Student: The target is a bacterial Roadblock/LAMTOR2 domain-containing protein: MAETVGPARAGTEEAMDAAIIEEYAQKLRSAGAGASLVLLTRGGHELPARDVRTARDLVHLTHDGSETVVLQSEIVGIRLQGAGGVASKMGF

The starting antibody Fv, with VH and VL each numbered sequentially, is: VH: EVQLVQSGAEVKKPGESLKISCKGSGYSVTNSLIGWVRQMPGKGLEWMGVILLQNSIIRYSPSFQGQVTISADKSITTAYLQWSSLKASDTAMYYCARENLSIGFQYHHWGQGTLVTVSS VL: DIVMTQTPLSSPVTLGQPASISCRSSQSVVNYWGDIHLYWLQQRPGQPPRLLIYEGSNRYSGVPDRFSGSGAGTDFTLKISRVEAEDVGVYYCMQNLKAPDTFGGGTKVEIK

The predicted pose of the binder on its target:
């Protein structure tokens, strides 16, 4: 099942719970090689990630060899994009 | 190849300030967390906090929040631990440790320790 | 805070015999994904700690295969299959799933 753009998770005024971030990281791992997450920060910046890990209220993002660490409290939204990249042939 | 070299032992009196250092080499600042760990004489290990060298994001243990200041100078790959007013109970060995975020959150490398003695 | 409880406090061992160290956490140190945030450190006399086992069971680079970690959830074990003189020291478990990072109280391994 391809998912090109998912809805942003709630919490635009409040930081996301780590469990929600980890839930979306699981969705990413299940979605195939073409997918990525986009995390929305309090400052309105979008951070793409092909891998996300959390510990100690820190969020470690990896995208195309780049690594970024942000405070979990700075993350107010998350979405999955490009979920059908590898499965584009299955797109309906 | 990776080294963490800490500043030398300190003998201080209560009320004095102190800043000790942890200078690293052989690794990139962009993926390094430096943690500080206290070991009181004859006791176990206590986590004090971590700092990300790249942007100075810090997490303190609640037990040490407000008691110490963790900081960094990324231009020389150095983290610091600082007291504004030492107490005799600050007598301990202080270690820094590096975590390489590229392979996970874990303490890969340790400094040699800085012994701080605070006595009247 | 996640409390880490180690047993025994002291483990005197005859050279060449096994040692086993238990670590219990007050709550799971395994995240939603099954990633294990449990680590074992060794501190030899007069030396800083060093990483032995990461993520419950993986030996860090340069750690002899006589060291093994196992466990799940809240119960973890470090085993030394055949204790050598260089293994004398204090062993700590620790978790970094939730701040603050917390350590067990330590287990002293010594040759009797």
């Amino acid at each position: 099942m391809a998912e090109t753009v998912g809805p942003a998770r709630a919490g635009t005024e409040e930081a996301m719970d780590a469990a929600i971030i980890e839930e979306y990281a699981q969705k990413l791992r299940s979605a195939g090689a073409g997918a990525s997450l986009v995390l929305l920060t309090r400052g309105g910046h979008e951070l793409p990630a092909r891998d996300v890990r959390t510990a100690r209220d820190l969020v470690h993002l990896t995208h195309d060899g780049s690594e970024t660490v942000v405070l979990q409290s700075e993350i107010v939204g998350i979405r999955l994009q490009g979920a059908g990249g590898v499965a584009s042939k299955m797109g309906f | 190849e990776v080294q963490l070299v800490q500043s030398g032992a300190e003998v201080k009196k209560p009320g004095e300030s102190l800043k000790i250092s942890c200078k690293g080499s052989g690794y990139s600042v962009t993926n390094s967390l430096i943690g500080w760990v206290r070991q009181m004489p004859g006791k176990g290990l206590e986590w004090m906090g971590v700092i990300l060298l790249q942007n100075s994001i810090i997490r303190y243990s609640p037990s040490f929040q407000g008691q110490v200041t963790i900081s960094a100078d990324k231009s020389i790959t150095t983290a610091y631990l600082q007291w504004s007013s030492l107490k005799a109970s600050d007598t301990a060995m202080y270690y820094c440790a590096r975590e390489n975020l590229s392979i996970g959150f874990q303490y890969h490398h340790w400094g040699q320790g800085t012994l701080v003695t605070v006595s009247s | 805070d996640i409390v880490m409880t180690q047993t025994p406090l002291s483990s005197p061992v005859t050279l060449g015999q096994p040692a086993s160290i238990s670590c219990r956490s007050s709550q799971s140190v395994v995240n939603y994904w099954g990633d294990i945030h449990l680590y074992w450190l060794q501190q030899r006399p007069g030396q800083p700690p060093r990483l032995l086992i990461y993520e419950g069971s993986n030996r860090y680079s340069g750690v002899p295969d006589r060291f093994s970690g196992s466990g799940a959830g809240t119960d973890f074990t470090l085993k030394i299959s055949r204790v050598e003189a260089e293994d004398v020291g204090v062993y700590y478990c620790m978790q970094n799933l939730k701040a603050p990072d917390t350590f067990g109280g330590g287990t002293k391994v010594e040759i009797k």

Tutor: All structures and outcomes here are a model's predictions, plausible but not measured.

Student: In CDR-H3, VH S102 hydrogen-bonds to target E67, and VH F105 rests against target A55 and H60. Do VH S102T and F105Y improve recognition?

Tutor: No, predicted recognition worsens sharply, and the Fv has no reliable placement. Both mutations add bulk, perhaps where space is tight, but either could be responsible.

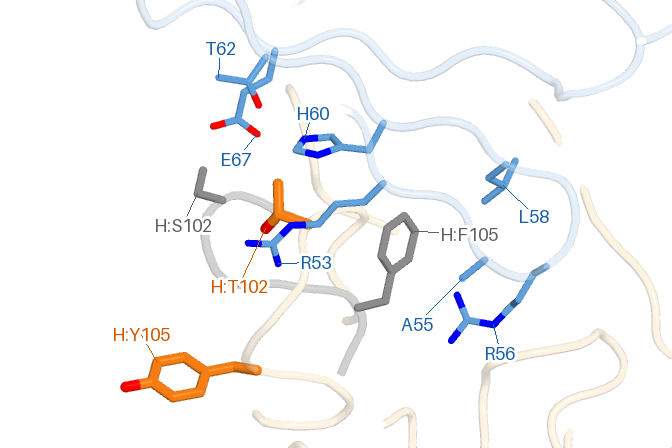
VH F105Y and S102T are overlaid on the earlier complex near target A55, H60 and E67, with old side chains gray, new ones orange and target residues blue. Only one of the repeated predictions is pictured each time, with dashes for its possible hydrogen bonds; only those that persist from model to model count as bonds in the text.

Student: VH L52 in CDR-H2 touches target V69, and VL Y32 in CDR-L1 touches target E22. What's the binding outcome of VH L52N with VL Y32N?

Tutor: A large predicted reduction, with no dependable bound structure. The small, polar asparagines may supply too little packing surface.

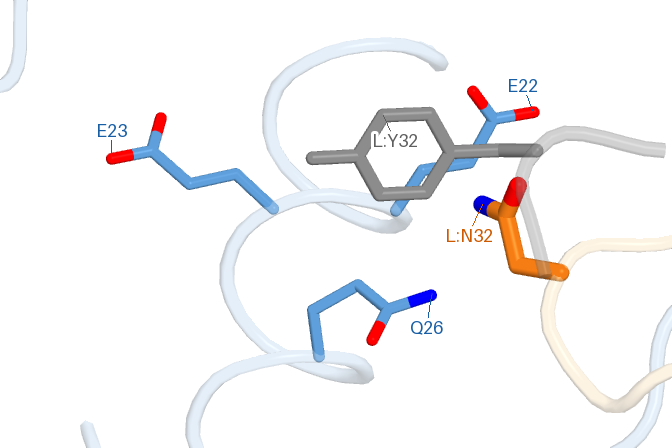
VL Y32N is shown with target E22, E23 and Q26.

Student: VL L97 in CDR-L3 shares a backbone-to-backbone hydrogen bond with target R56. Any binding benefit from VL L97K?

Tutor: No predicted benefit, no harm. Lysine keeps the bond, presumably because it needs only the main chain.

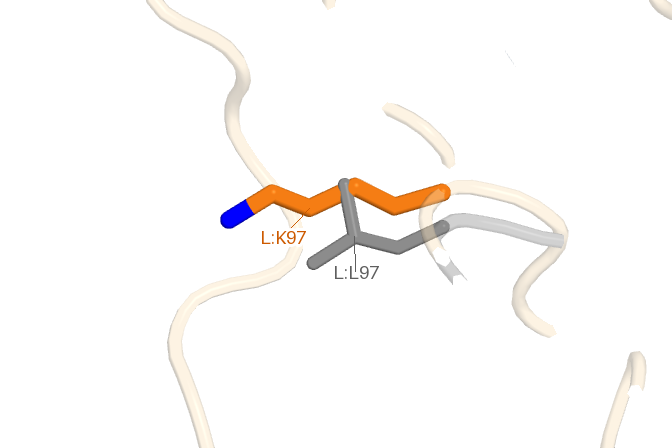
VL L97K is shown with no target residue close enough to draw.

Student: VH V50 in CDR-H2 grazes target R56, and VH L101 in CDR-H3 lies against target H60. Do VH V50I and L101F improve recognition?

Tutor: No; predicted recognition is essentially unaffected. Isoleucine packs against target R56 and phenylalanine spans target H60 and V69, but framework residue VH W47 loses its R56 contact. These changes may cancel.

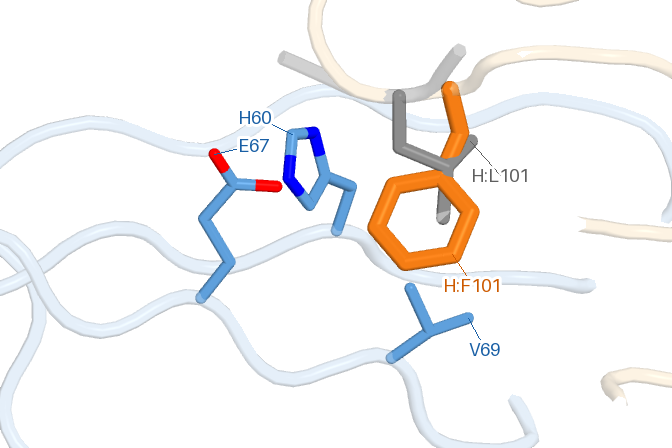
VH L101F is shown with target H60, E67 and V69.

Student: VH F105 meets target A55 and H60, while VL N96 in CDR-L3 meets target R56. What comes of VH F105L with VL N96F?

Tutor: A large drop in predicted binding, leaving the complex uncertain. Losing the VH ring or crowding target R56 could each explain it.

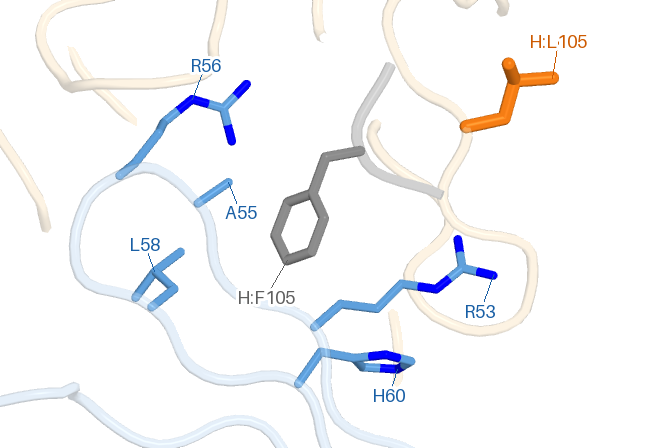
VH F105L is overlaid on the earlier complex near target R53, A55 and H60.

Student: Any benefit from VL N96P alone, at that same contact with target R56?

Tutor: None. It's a severe predicted liability, with no settled binding arrangement. Proline restricts the backbone and removes its amide hydrogen, which may distort CDR-L3.

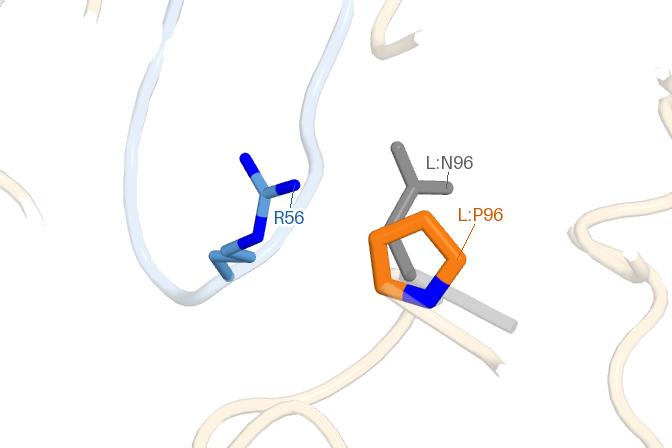
VL N96P is shown beside target R56.

Student: VH N31 in CDR-H1 only brushes target E67. Does VH N31R improve recognition?

Tutor: No, predicted recognition is far worse. Although arginine could pair with glutamate, no trustworthy complex emerges, so contacts cannot explain the loss.

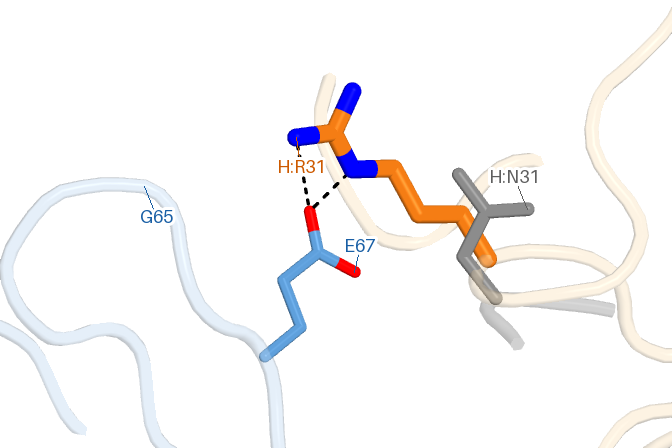
VH N31R is shown with target G65 and E67.

Student: What's the outcome of VH L52V, where leucine touches target V69?

Tutor: A large predicted improvement, so this design replaces the start as the running best. Valine keeps that contact, while VH Q54 and N55 gain hydrogen bonds to the backbone of target E67 and V69, respectively. VH F105 reaches target R53, though VH L33 leaves target L58. Valine's shape may let CDR-H2 settle against the target strand.

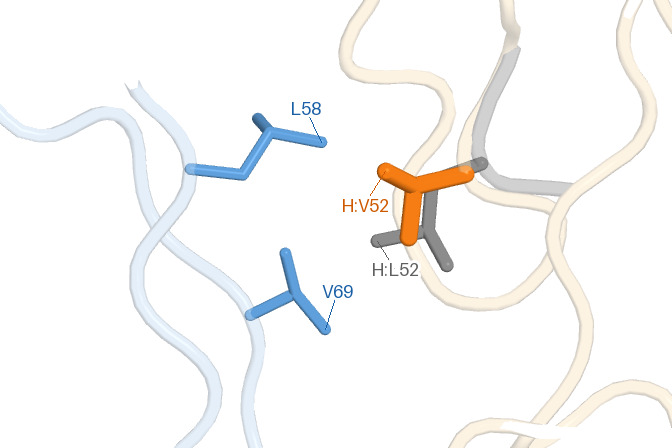
VH L52V is shown with target L58 and V69.

Student: Any benefit from VH Q54F and N55F, replacing those two partners of the target backbone?

Tutor: None. They're a predicted liability. VH F54 finds no lasting contact, and VH F55 lies against target T68 and V69. That packing apparently cannot repay the lost hydrogen bonds.

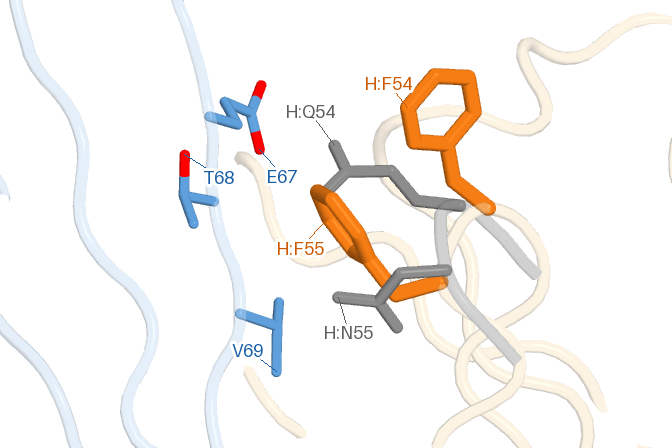
VH Q54F and N55F are shown with target E67, T68 and V69.

Student: VH L101 contacts target H60, and VH S102 now only skims target E67. Do VH L101G and S102D improve recognition?

Tutor: No, predicted recognition worsens greatly. The backbone of VH D102 bonds to target E67, but glycine gives up the H60 packing and VH Q54 loses its bond. A looser loop and charge repulsion may both contribute.

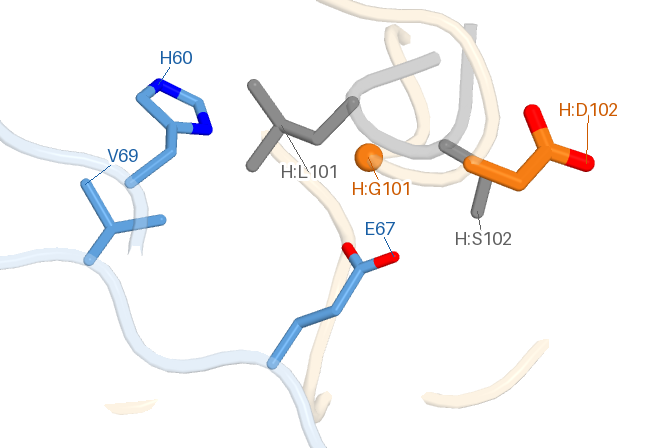
VH L101G and S102D are shown with target H60, E67 and V69.

Student: In CDR-L1, VL W33 lies against target helix residues E22 and Q26 and bonds to E22's backbone. VL H37 touches target A55. What's the outcome of VL W33S with H37Y?

Tutor: No meaningful predicted shift. Serine hydrogen-bonds to target E22 and R29, while tyrosine keeps the A55 contact and bonds to target T54's backbone. Polar contacts may offset the lost ring.

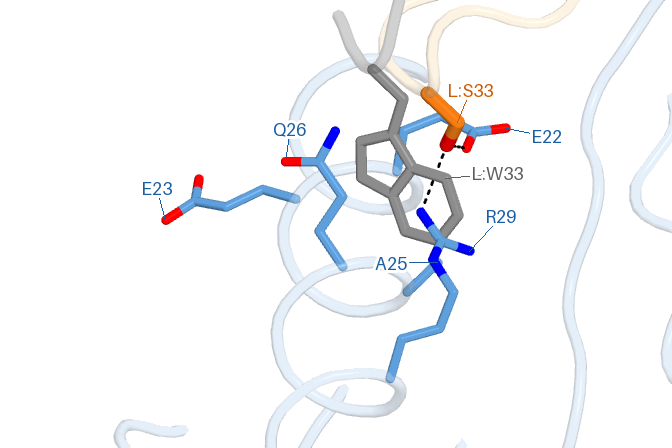
VL W33S is shown with target E22, Q26 and R29.

Student: VH L101 sits against target H60, and VL N96 now shares a backbone hydrogen bond with target R56. Any benefit from VH L101K with VL N96R?

Tutor: None. It's a major predicted liability, and the Fv cannot be placed reliably. Arginine may repel target R56, and lysine may replace leucine's packing poorly.

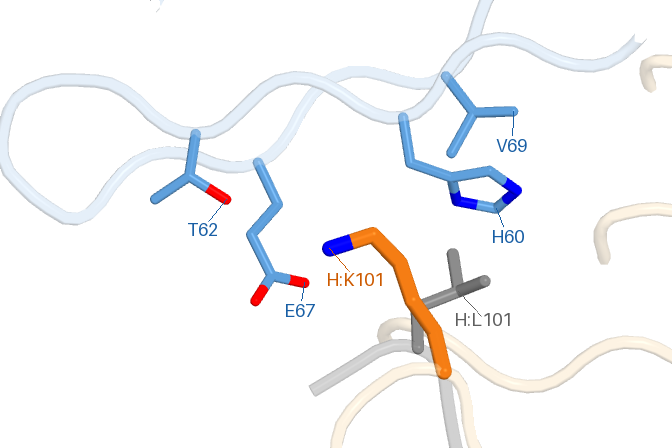
VH L101K is shown with target H60, E67 and V69.

Student: VH Y107 in CDR-H3 grazes target R56, and VL W33 still covers target E22 and Q26. Do VH Y107F and VL W33S improve recognition?

Tutor: No; predicted recognition is about the same. Phenylalanine remains at the fringe of target R56, and serine bonds to target R29 and E22's backbone. The tryptophan again looks replaceable.

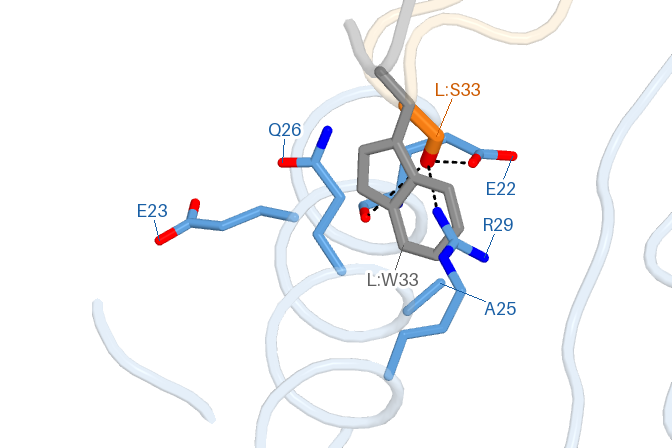
VL W33S is shown near target E22, A25, Q26 and R29.

Student: VH I103 in CDR-H3 lightly touches target R53, as VH Y107 does target R56. What's the outcome of VH I103S with Y107F?

Tutor: A reduction in predicted binding. Serine holds no stable contact, phenylalanine still skims target R56, and VL N96 loses its backbone bond. Since VH Y107F is tolerated in the previous design, suspicion falls on VH I103S, though it is not isolated.

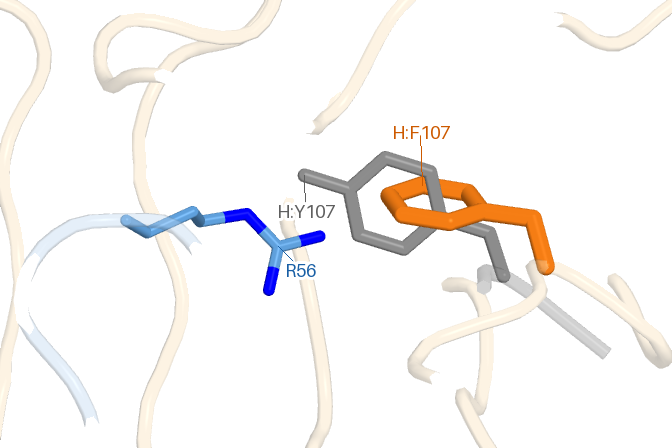
VH Y107F is shown beside target R56.

Student: VH V52 touches target V69, and VL W33 meets target E22 and Q26. Any benefit from VH V52Y with VL W33A?

Tutor: Yes, a predicted benefit, and both enter the running best. Tyrosine spans target T68 and V69, while alanine hardly reaches the helix. VH Y107 gains a hydrogen bond to target R56, and VL Y32's backbone gains one to target E22, though VH Q54 loses its own. Broader strand packing may help, but neither mutation earns sole credit. Evidently VH position 52 need not be small.

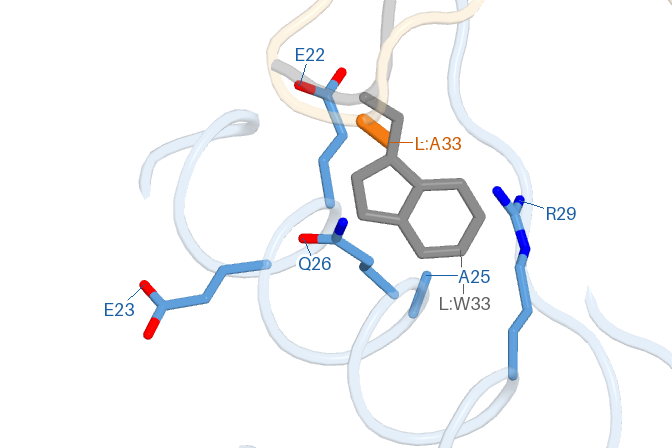
VL W33A is shown with target E22, Q26 and R29.

Student: Does VH L101D, replacing the leucine against target H60, improve recognition?

Tutor: No, predicted recognition worsens. Aspartate makes only glancing contact with target H60 and E67. It probably sacrifices hydrophobic packing while bringing like charges together.

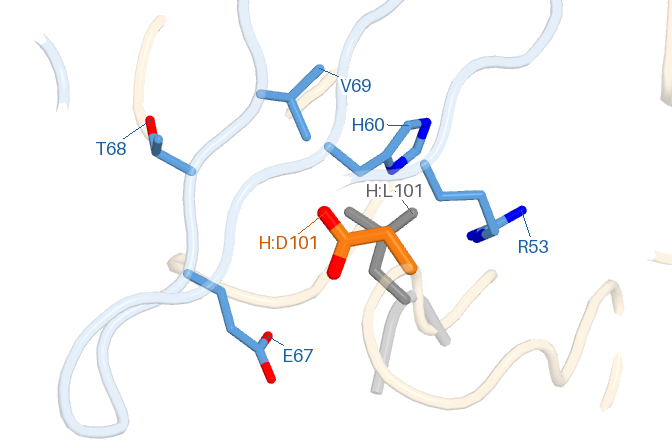
VH L101D is shown with target H60, E67 and V69.

Student: VH R59 in CDR-H2 bonds to target R56's backbone, salt-bridges target D57 and touches target L58. VL L97 has its backbone bond with target R56. What's the outcome of VH R59V with VL L97K?

Tutor: A predicted improvement, and both join the running best. Valine packs against target L58, lysine keeps the backbone bond, and VL A33's backbone bonds to target R29. VL L97K is neutral in the starting design, which hints at VH R59V without proving it. An exposed salt bridge can be worth little because water competes for both charges.

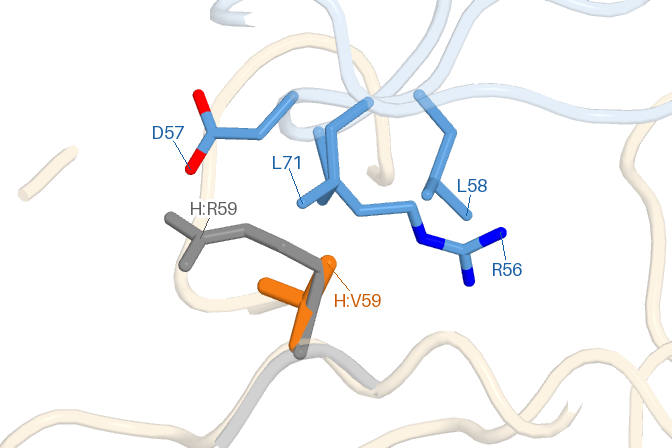
VH R59V is shown with target R56, D57, L58 and L71.

Student: VH F105 now contacts target R53, T54, A55 and H60, and VL A99 in CDR-L3 touches target R56. Any benefit from VH F105W with VL A99W?

Tutor: None. It's a large predicted liability. Both tryptophans pack widely, including against target R56 and L58, but VH W47 and V59 lose their contacts there. Crowding is plausible, though the contacts alone don't explain so large a loss.

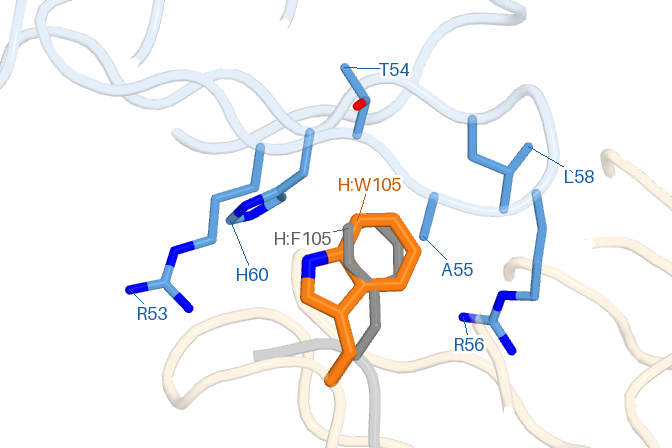
VH F105W is shown with target R53, A55, R56, L58 and H60.

Student: Which design is best overall?

Tutor: The one carrying VH L52Y and R59V with VL W33A and L97K, predicted to bind far better than the start: VH: EVQLVQSGAEVKKPGESLKISCKGSGYSVTNSLIGWVRQMPGKGLEWMGVIYLQNSIIVYSPSFQGQVTISADKSITTAYLQWSSLKASDTAMYYCARENLSIGFQYHHWGQGTLVTVSS VL: DIVMTQTPLSSPVTLGQPASISCRSSQSVVNYAGDIHLYWLQQRPGQPPRLLIYEGSNRYSGVPDRFSGSGAGTDFTLKISRVEAEDVGVYYCMQNKKAPDTFGGGTKVEIK

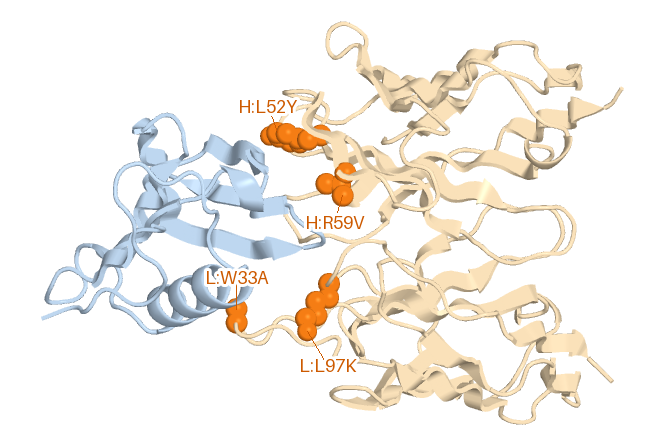
The whole final complex shows the target in pale blue and the binder in pale orange, with side chains that differ from the start as orange spheres.

Student: What does this target want from a binder?

Tutor: The predictions favor surrounding target loop residue R56 with acids at VH E99 and VL D101, packing from VH W47, VL N96 and VL A99, and a hydrogen bond from VH Y107. VL position 97 contributes its backbone, with either leucine or lysine.

Along the target strands, they favor hydrophobic side chains: VH L101 and F105 against target H60, valine or tyrosine at VH position 52 against target V69, VH I57 against target V70 and L71, and VH L33 and V59 against target L58. Polar VH N55 bonds to the strand's backbone. At the helix, a small VL residue 33 suffices, with VL D35 pairing with target R29.

They disfavor proline at VL 96, arginine at VH 31 and aspartate at VH 101. Paired mutations also warn against bulky residues at VL 96 and 99, phenylalanines at VH 54 and 55, and replacing VH F105, even when the replacement touches more of the target.